User: I have a target, beta-crystallin B2, a structural protein of the eye lens, and a 63-residue minibinder to improve against it.
Target, beta-crystallin B2: MASDHQTQAGKPQSLNPKIIIFEQENFQGHSHELNGPCPNLKETGVEKAGSVLVQAGPWVGYQYPGYRGLQYLLEKGDYKDSSDFGAPHPQVQSVRRIRDMQWHQRGAFHPSN
Starting binder: MSEEIKYVLREFKKMVKEATKEQLKLYLENAKVPRFLAKRKRGRELAEEQERIVEKRLKELEQ

Folding the sequences together gives this model.
């Protein structure tokens, strides 16, 4: 298995994250990879969303934990800084995929889609 | 408007219906800048529609 912290060609078998959040602009600094909803990024050590790569989406990023505050649409693609997704500051403290919004509200037992 | 955006707006409307006048005013104050910053059309359209929803609800509550 790959133990490299950087994305490398030939290692997609370690689960490609659906979204990668970088603490600094231009995909620099520590990165945090997510495949599912995160109601509190602060507790995972993610204090800032300086840049964001969305590999499968769309997601909604939220200003505060618990999916509260301003909301930012994060579509598949690259956001080199927070202004690219509409945030004047890189404050995103919860995030969930739009698909997961349906599952969490109704899908603990059996979604009724 | 895409199905994803329609879904986000549906959930947003539920939250707005439950919000107080003061919370909605704060939302609008905080939202003034993000619309101009978002570089992708769908993100701007979502933000614009969310602002419109909040403004409409505020007018309802003030009447």
């Amino acid at each position: 298995m790959a133990s490299d912290h950087q994305t490398q060609a030939g290692k997609p078998q370690s689960l490609n994250p659906k979204i990668i959040i970088f603490e600094q602009e231009n995909f620099q600094g520590h990165s945090h990879e997510l495949n599912g909803p995160c109601p509190n990024l602060k507790e995972t050590g993610v204090e800032k969303a300086g840049s964001v790569l969305v590999q499968a989406g769309p997601w909604v990023g939220y200003q505060y934990p618990g999916y509260r505050g301003l909301q930012y649409l994060l579509e598949k693609g690259d956001y080199k800084d927070s202004s690219d997704f509409g945030a004047p500051h890189p404050q995103v403290q919860s995030v969930r995929r739009i698909r997961d919004m349906q599952w969490h509200q109704r899908g603990a037992f059996h979604p009724s889609n | 408007m895409s199905e994803e955006i329609k879904y986000v707006l549906r959930e947003f409307k539920k939250m707005v219906k439950e919000a107080t006048k003061e919370q909605l005013k704060l939302y609008l104050e905080n939202a003034k800048v993000p619309r101009f910053l978002a570089k992708r059309k769908r993100g701007r359209e979502l933000a614009e529609e969310q602002e419109r929803i909040v403004e409409k609800r505020l007018k309802e509550l003030e009447q």
Where does the binder sit?

Advisor: It is modelled as three helices. On helix 1, E4 and V8 touch the target's I98, V8 also meets V60, and Y7 and E11 reach M101. On helix 2, Y27 and N30 lie against the target's L70, while V33, P34 and L37 meet P88. The loop after it places K39 at the target's D84 and R40 at K76, D78 and Y79. On helix 3, R42 forms a salt bridge with the target's E75, and Q50 hydrogen-bonds to Q71. Everything here, structures and outcomes alike, is a structure model's prediction that no experiment has checked.

User: Trial 1 is A31E, on helix 2. What does a glutamate do there?

Advisor: A31E is computed to be strongly unfavorable, so A31 stays. The alanine only grazes the target's L70. With E31 the model no longer settles on a reliable interface, so there are no new contacts to compare. A likely reason is that a larger, charged side chain suits the space beside a leucine poorly.

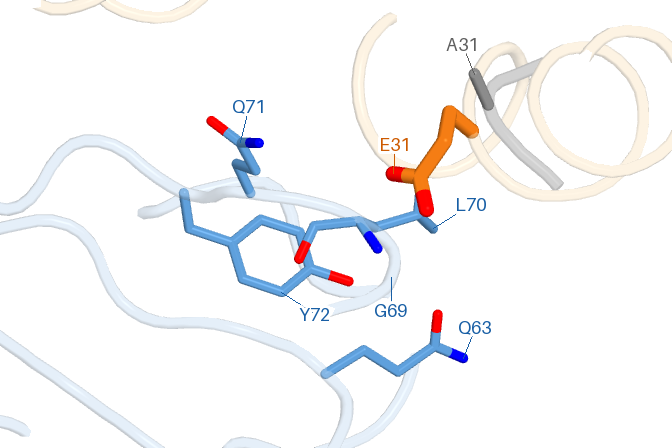
A31E, with the old side chain in gray, the new one in orange and the target's Q63, G69, L70, Q71 and Y72 in blue, the variant being laid onto the earlier design's pose. These views use one predicted model apiece and draw its polar contacts as dashes; the description keeps to bonds found in a majority of the models.

User: Trial 2 is E4I, near the start of helix 1. Does swapping the charge for a greasy side chain matter?

Advisor: Yes, E4I is predicted to bind better, and it is carried forward. E4 touches the target's P58 and I98; I4 keeps only I98, but as one hydrophobic side chain against another, which probably suits it. Elsewhere, the binder's E11 gains a salt bridge with the target's R96 and F12 reaches L70 and Q71, while Y27 loses L70 and Q50 loses its hydrogen bond to Q71.

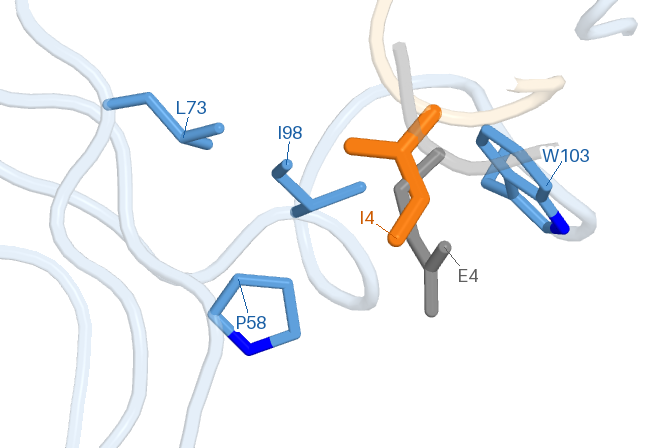
E4I beside the target's P58, L73, I98 and W103.

User: Trial 3 is G43K, on helix 3, with the target's acidic E75 nearby. Does a lysine help?

Advisor: No, this substitution is strongly disfavored by the calculation, and G43 is kept. The glycine makes only slight contact with the target's L73. K43 touches L73 and Y79 and forms a salt bridge with E75, so locally it looks like a gain. Yet V8 loses I98, E11 loses its salt bridge with R96, and L37 loses S83. Those losses may outweigh the new contacts, though the contacts alone don't prove it.

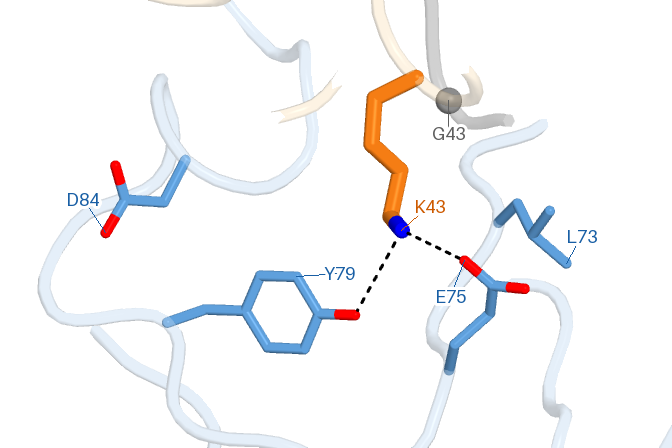
G43K beside the target's L73, E75, Y79 and D84.

User: Trial 4 is M15S, at the far end of helix 1. What if that long side chain is cut short?

Advisor: M15S is expected to leave affinity about unchanged, and the best design so far keeps M15. The methionine lies against the target's R68 and G69; the small serine has no lasting contact there. Y7 picks up I98 instead. The methionine's contacts seem to contribute little to the prediction.

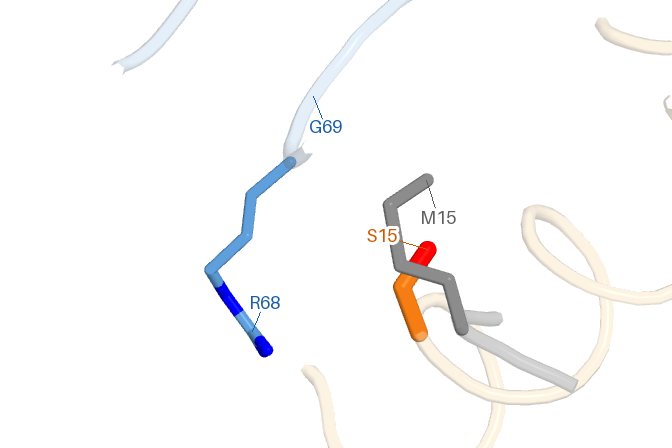
M15S beside the target's R68 and G69.

User: Trial 5 is A38E, in the loop between helices 2 and 3. Can that spot take a charge?

Advisor: It seems so: A38E is computed to be neither favorable nor unfavorable, and A38 remains. The alanine's backbone hydrogen-bonds to the backbone of the target's S83. E38 trades that for contact with F85. Next to it, K39 loses its backbone hydrogen bond with D84, while R40 gains one to Y79. The gains and losses may roughly cancel.

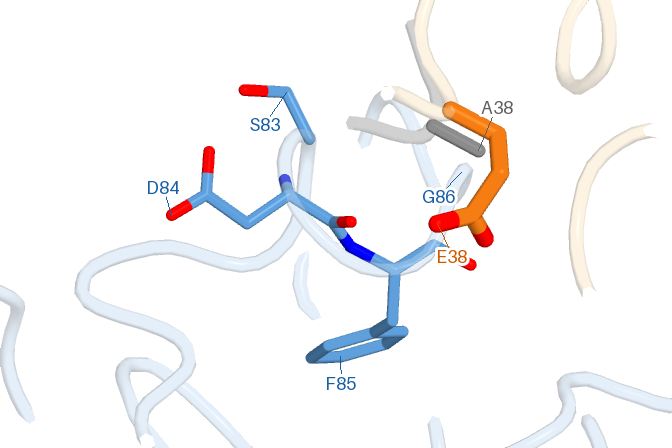
A38E beside the target's S83, D84, F85 and G86.

User: Trial 6 is V8L, in the middle of helix 1. It adds just one carbon; is that enough to notice?

Advisor: It is: V8L is expected to enhance affinity, and it joins E4I in the best design so far. V8 touches the target's Q71 and I98. L8 keeps both, adds V60 and M101, and its backbone hydrogen-bonds to Q71. The longer side chain probably covers more of this largely hydrophobic patch.

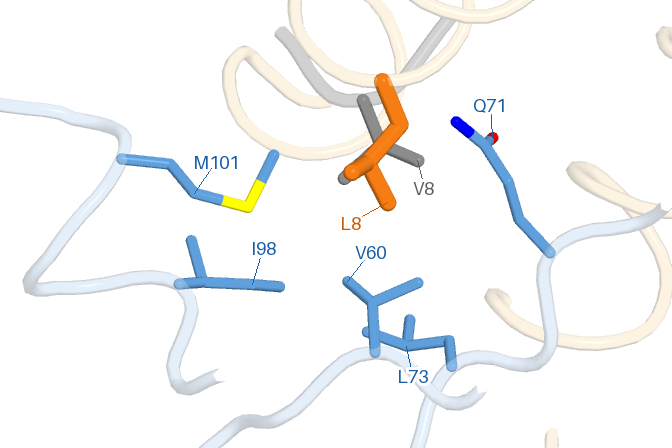
V8L beside the target's V60, Q71, L73, I98 and M101.

User: Trial 7 is G43K once more, now alongside I4 and L8. Does the new background change the answer?

Advisor: Not in direction: G43K is predicted to bind worse, and the glycine stays. K43 again forms a salt bridge with the target's E75, hydrogen-bonds to Y79 and touches Y79 and F85. I4 also gains L73, and R42 gains contact with E75. Against that, K39 loses both its backbone hydrogen bond and its contact with D84, and R40 loses its hydrogen bond to the backbone of K76. The lysine's bulk may disturb the neighboring loop.

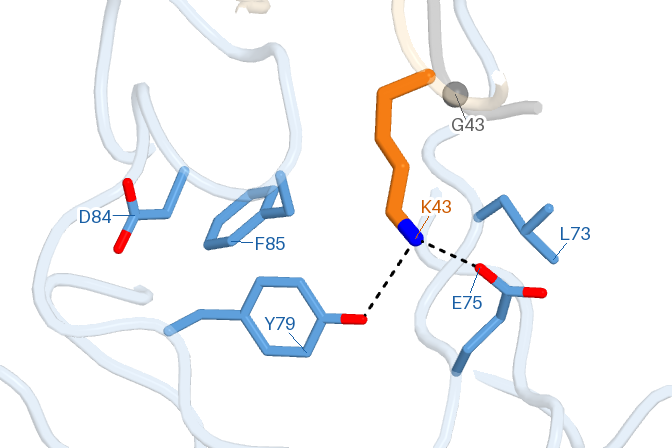
G43K, in the background of I4 and L8, beside the target's L73, E75, Y79, D84 and F85.

User: Trial 8 is E3I, next to I4. Does a second isoleucine add anything?

Advisor: E3I is predicted to bind about equally well, so E3 is retained. Neither E3 nor I3 holds a lasting contact with the target, which fits the flat result. The one recorded change is that Y7 loses its hydrogen bond to the backbone of the target's M101.

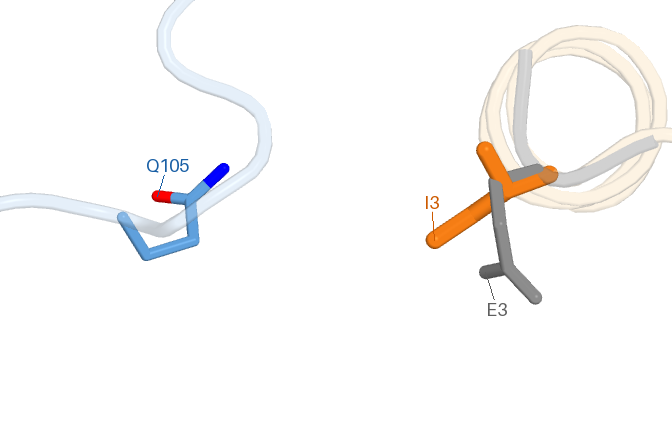
E3I beside the target's Q105.

User: Trial 9 is P34A, on helix 2. What happens when the proline goes?

Advisor: P34A is favored by the calculation and becomes part of the best design so far. P34 touches the target's G86 and P88; A34 keeps only G86. L37 gains G86 and Q50 regains a hydrogen bond to Q71, while Y7 loses its hydrogen bond to the backbone of M101, Y27 loses Y64 and A31 loses L70. The contact list is mixed, so it doesn't settle the cause; a smaller side chain may simply fit better here.

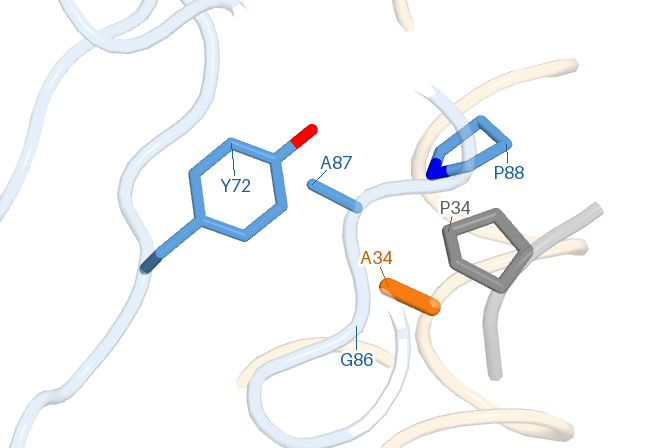
P34A beside the target's Y72, G86, A87 and P88.

User: Trial 10 is A34L, at the same position. Would a larger hydrophobic side chain gain more surface?

Advisor: It gains some, yet A34L is expected to reduce affinity greatly, and A34 stays. L34 keeps the target's G86 and adds Y72. Y7 also gains I98, N30 gains L70, and R42 forms a salt bridge with D100. But K39 loses its backbone hydrogen bond and contact with D84, and Q50 loses its contact with L70. Leucine is probably too bulky for this spot.

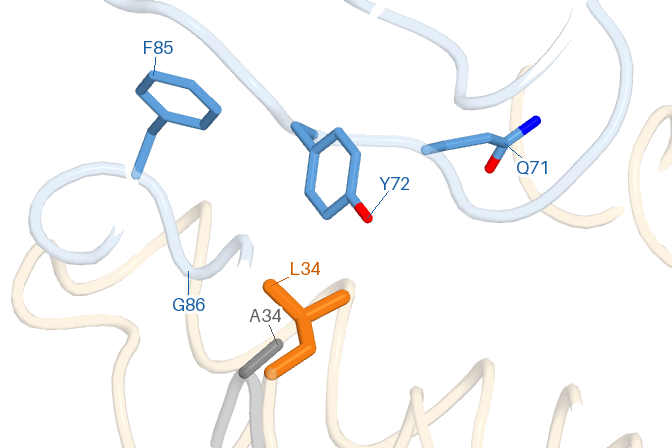
A34L beside the target's Q71, Y72, F85 and G86.

User: Trial 11 is K39R, in the loop facing the target's D84. Is arginine any different from lysine?

Advisor: Hardly: K39R is computed to be neutral, and K39 is kept. Both residues touch D84 and share a backbone-to-backbone hydrogen bond with it. The positive charge is also preserved, which fits the lack of change.

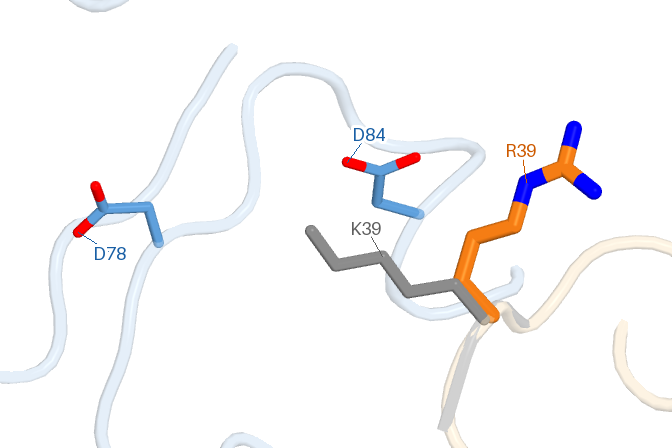
K39R beside the target's D78 and D84.

User: Trial 12 is E3V, back at the start of helix 1. Can a valine find something to touch?

Advisor: It finds the target's W103, but E3V is expected to neither enhance nor reduce affinity, and E3 remains. The glutamate has no lasting contact here. One added hydrophobic contact at this edge seems to be worth little.

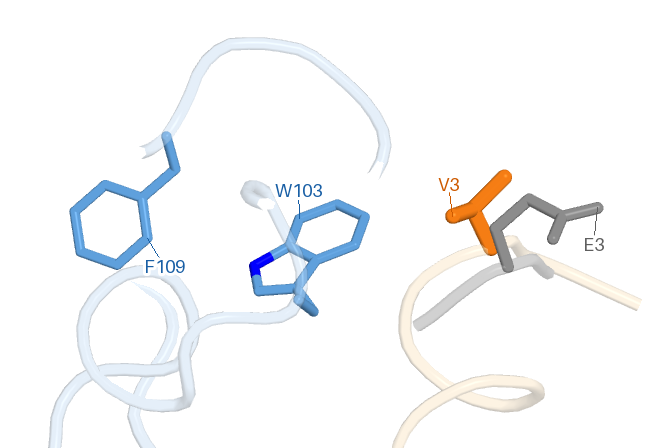
E3V beside the target's W103 and F109.

User: Trial 13 is A31M, on helix 2 near the target's L70. Does an uncharged, flexible side chain suit this spot?

Advisor: A31M is predicted to bind worse, so A31 stays. M31 does lie against L70, and Y27 and N30 gain L70 too. Meanwhile M15 loses R68, Y27 loses G69 and L46 loses Q71. As both glutamate and methionine do poorly here, size is a plausible common problem.

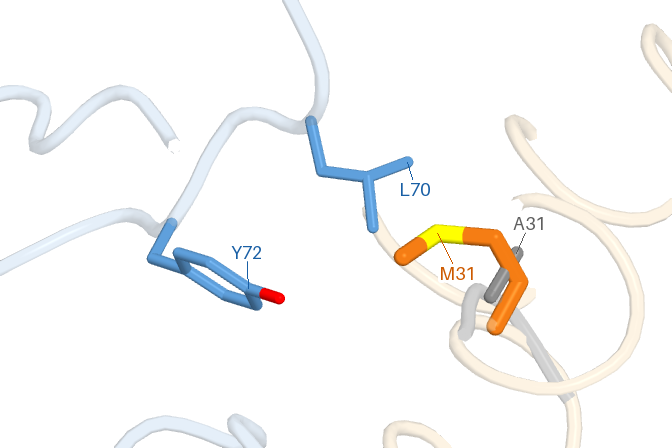
A31M beside the target's L70 and Y72.

User: Trial 14 is M15W, at the end of helix 1. Would a broad aromatic ring grip the target's R68 better?

Advisor: M15W is disfavored by the calculation, and M15 is retained. M15 touches both R68 and G69, while W15 keeps only R68. The rigid, bulky ring may fit poorly beside this loop.

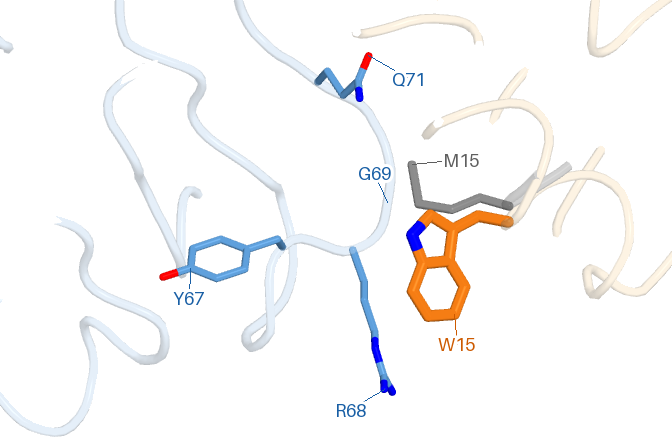
M15W beside the target's Y67, R68, G69 and Q71.

User: Trial 15 is R42L, on helix 3. It removes the partner of the target's E75; how much does that cost?

Advisor: Apparently nothing: R42L is predicted to bind about as well, and R42 stays. The arginine has contact and a salt bridge with E75. L42 gives up the salt bridge, still touches E75 and adds L73. The hydrophobic contact may make up for the lost charge pairing.

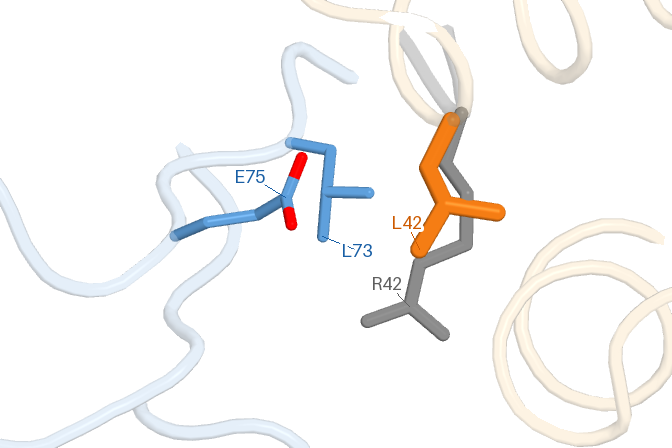
R42L beside the target's L73 and E75.

User: Trial 16 is E3W. Does the largest side chain do more at position 3?

Advisor: No clear change: E3W is computed to be neutral, and E3 is kept. W3 touches the target's I98 and Q102, where E3 holds nothing lasting. As with isoleucine and valine, the prediction hardly responds to what sits here.

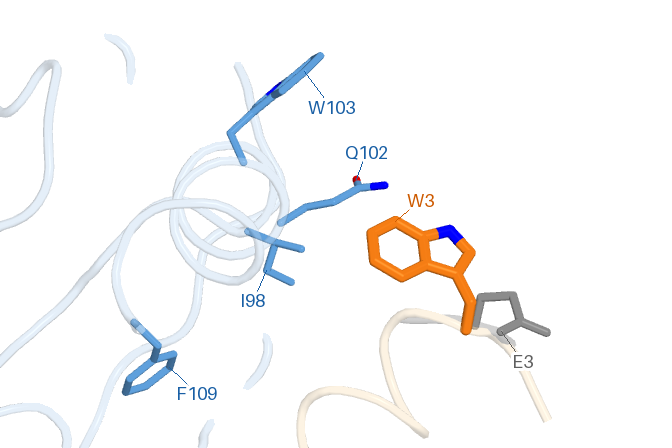
E3W beside the target's I98, Q102, W103 and F109.

User: Trial 17 is F12L, on helix 1 against the target's L70. Is the aromatic ring needed?

Advisor: Not by this prediction: F12L is neither favored nor disfavored, and F12 stays. L12 loses L70 and only grazes Q71. Y7 loses M101, L8 loses Q71 and M15 loses R68, while Q50 gains a hydrogen bond to the backbone of Q71. With so many contacts lost, the contact list doesn't explain the flat result.

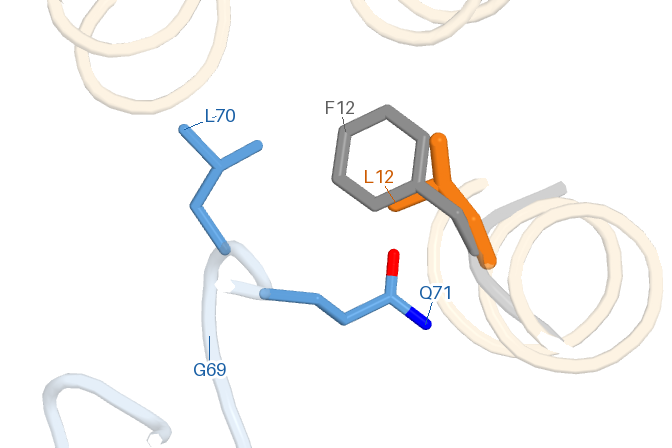
F12L beside the target's G69, L70 and Q71.

User: Trial 18 is I4E, which restores the original glutamate in the present background. Does position 4 still matter?

Advisor: Very much: I4E is expected to reduce affinity greatly, and I4 is kept. I4 touches the target's I98. With E4 the model reaches no dependable interface, so its contacts can't be read. A charge facing a hydrophobic residue is a reasonable explanation.

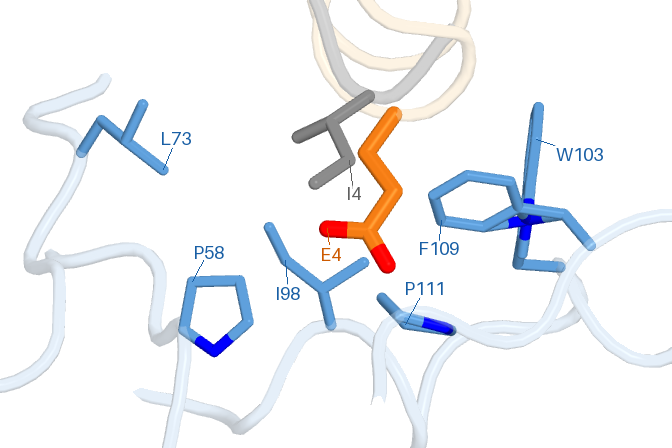
I4E beside the target's P58, L73, I98, W103, F109 and P111, with the variant laid onto the earlier design's pose.

User: Trial 19 is Y7K, on helix 1 beside the target's M101. Can a lysine replace the tyrosine?

Advisor: It can without visible cost: Y7K is predicted to bind about equally well, and Y7 remains. K7 leaves M101 for W103, and L46 gains L73. These exchanges may balance out.

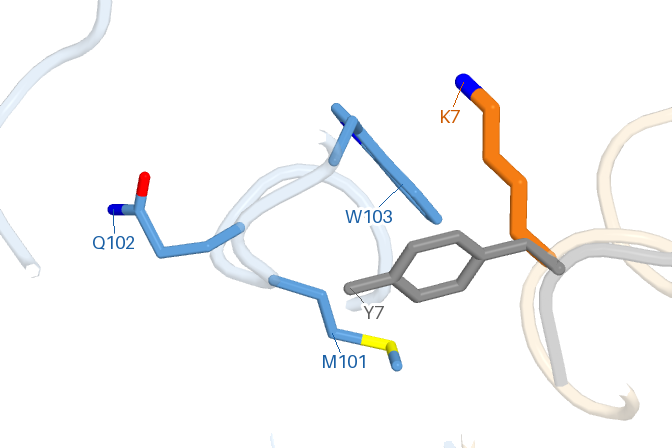
Y7K beside the target's M101, Q102 and W103.

User: So which sequence comes out on top, and what does this target want from a binder?

Advisor: The overall best combines E4I, V8L and P34A, and it is predicted to bind far better than the starting design, with an interface the model is confident in.
Final binder: MSEIIKYLLREFKKMVKEATKEQLKLYLENAKVARFLAKRKRGRELAEEQERIVEKRLKELEQ

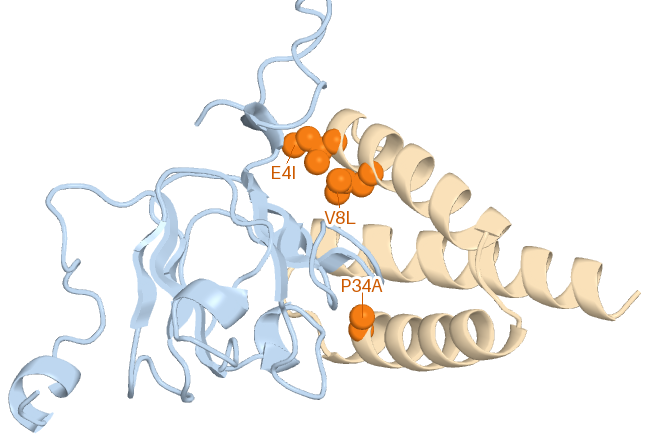
The whole final complex, with the target in pale blue, the binder in pale orange and the side chains that differ from the start as orange spheres.

The predictions favor a hydrophobic face on helix 1. Position 4 wants isoleucine rather than glutamate against the target's I98, a preference seen in both directions. Position 8 favors leucine over valine across V60, Q71 and M101, though on a single comparison.

Helix 2 wants small side chains where it runs close to the target. Alanine beats both proline and leucine at position 34, by G86, and beats glutamate and methionine at position 31, by L70. On helix 3, glycine at position 43 beats lysine in two backgrounds, even though lysine pairs with E75. A new contact or salt bridge is therefore no guarantee of a better prediction.

Other positions are more forgiving. Position 3 accepts every side chain tried, and the single swaps at 7, 12, 38, 39 and 42 change little. Position 15 tolerates serine but not tryptophan. E11, paired with the target's R96, along with L37, R40 and Q50, also contributes to the final interface, but none of these was varied, so their importance remains open.

The predictions favor avoiding charge at position 4 and bulk at 31, 34 and 43.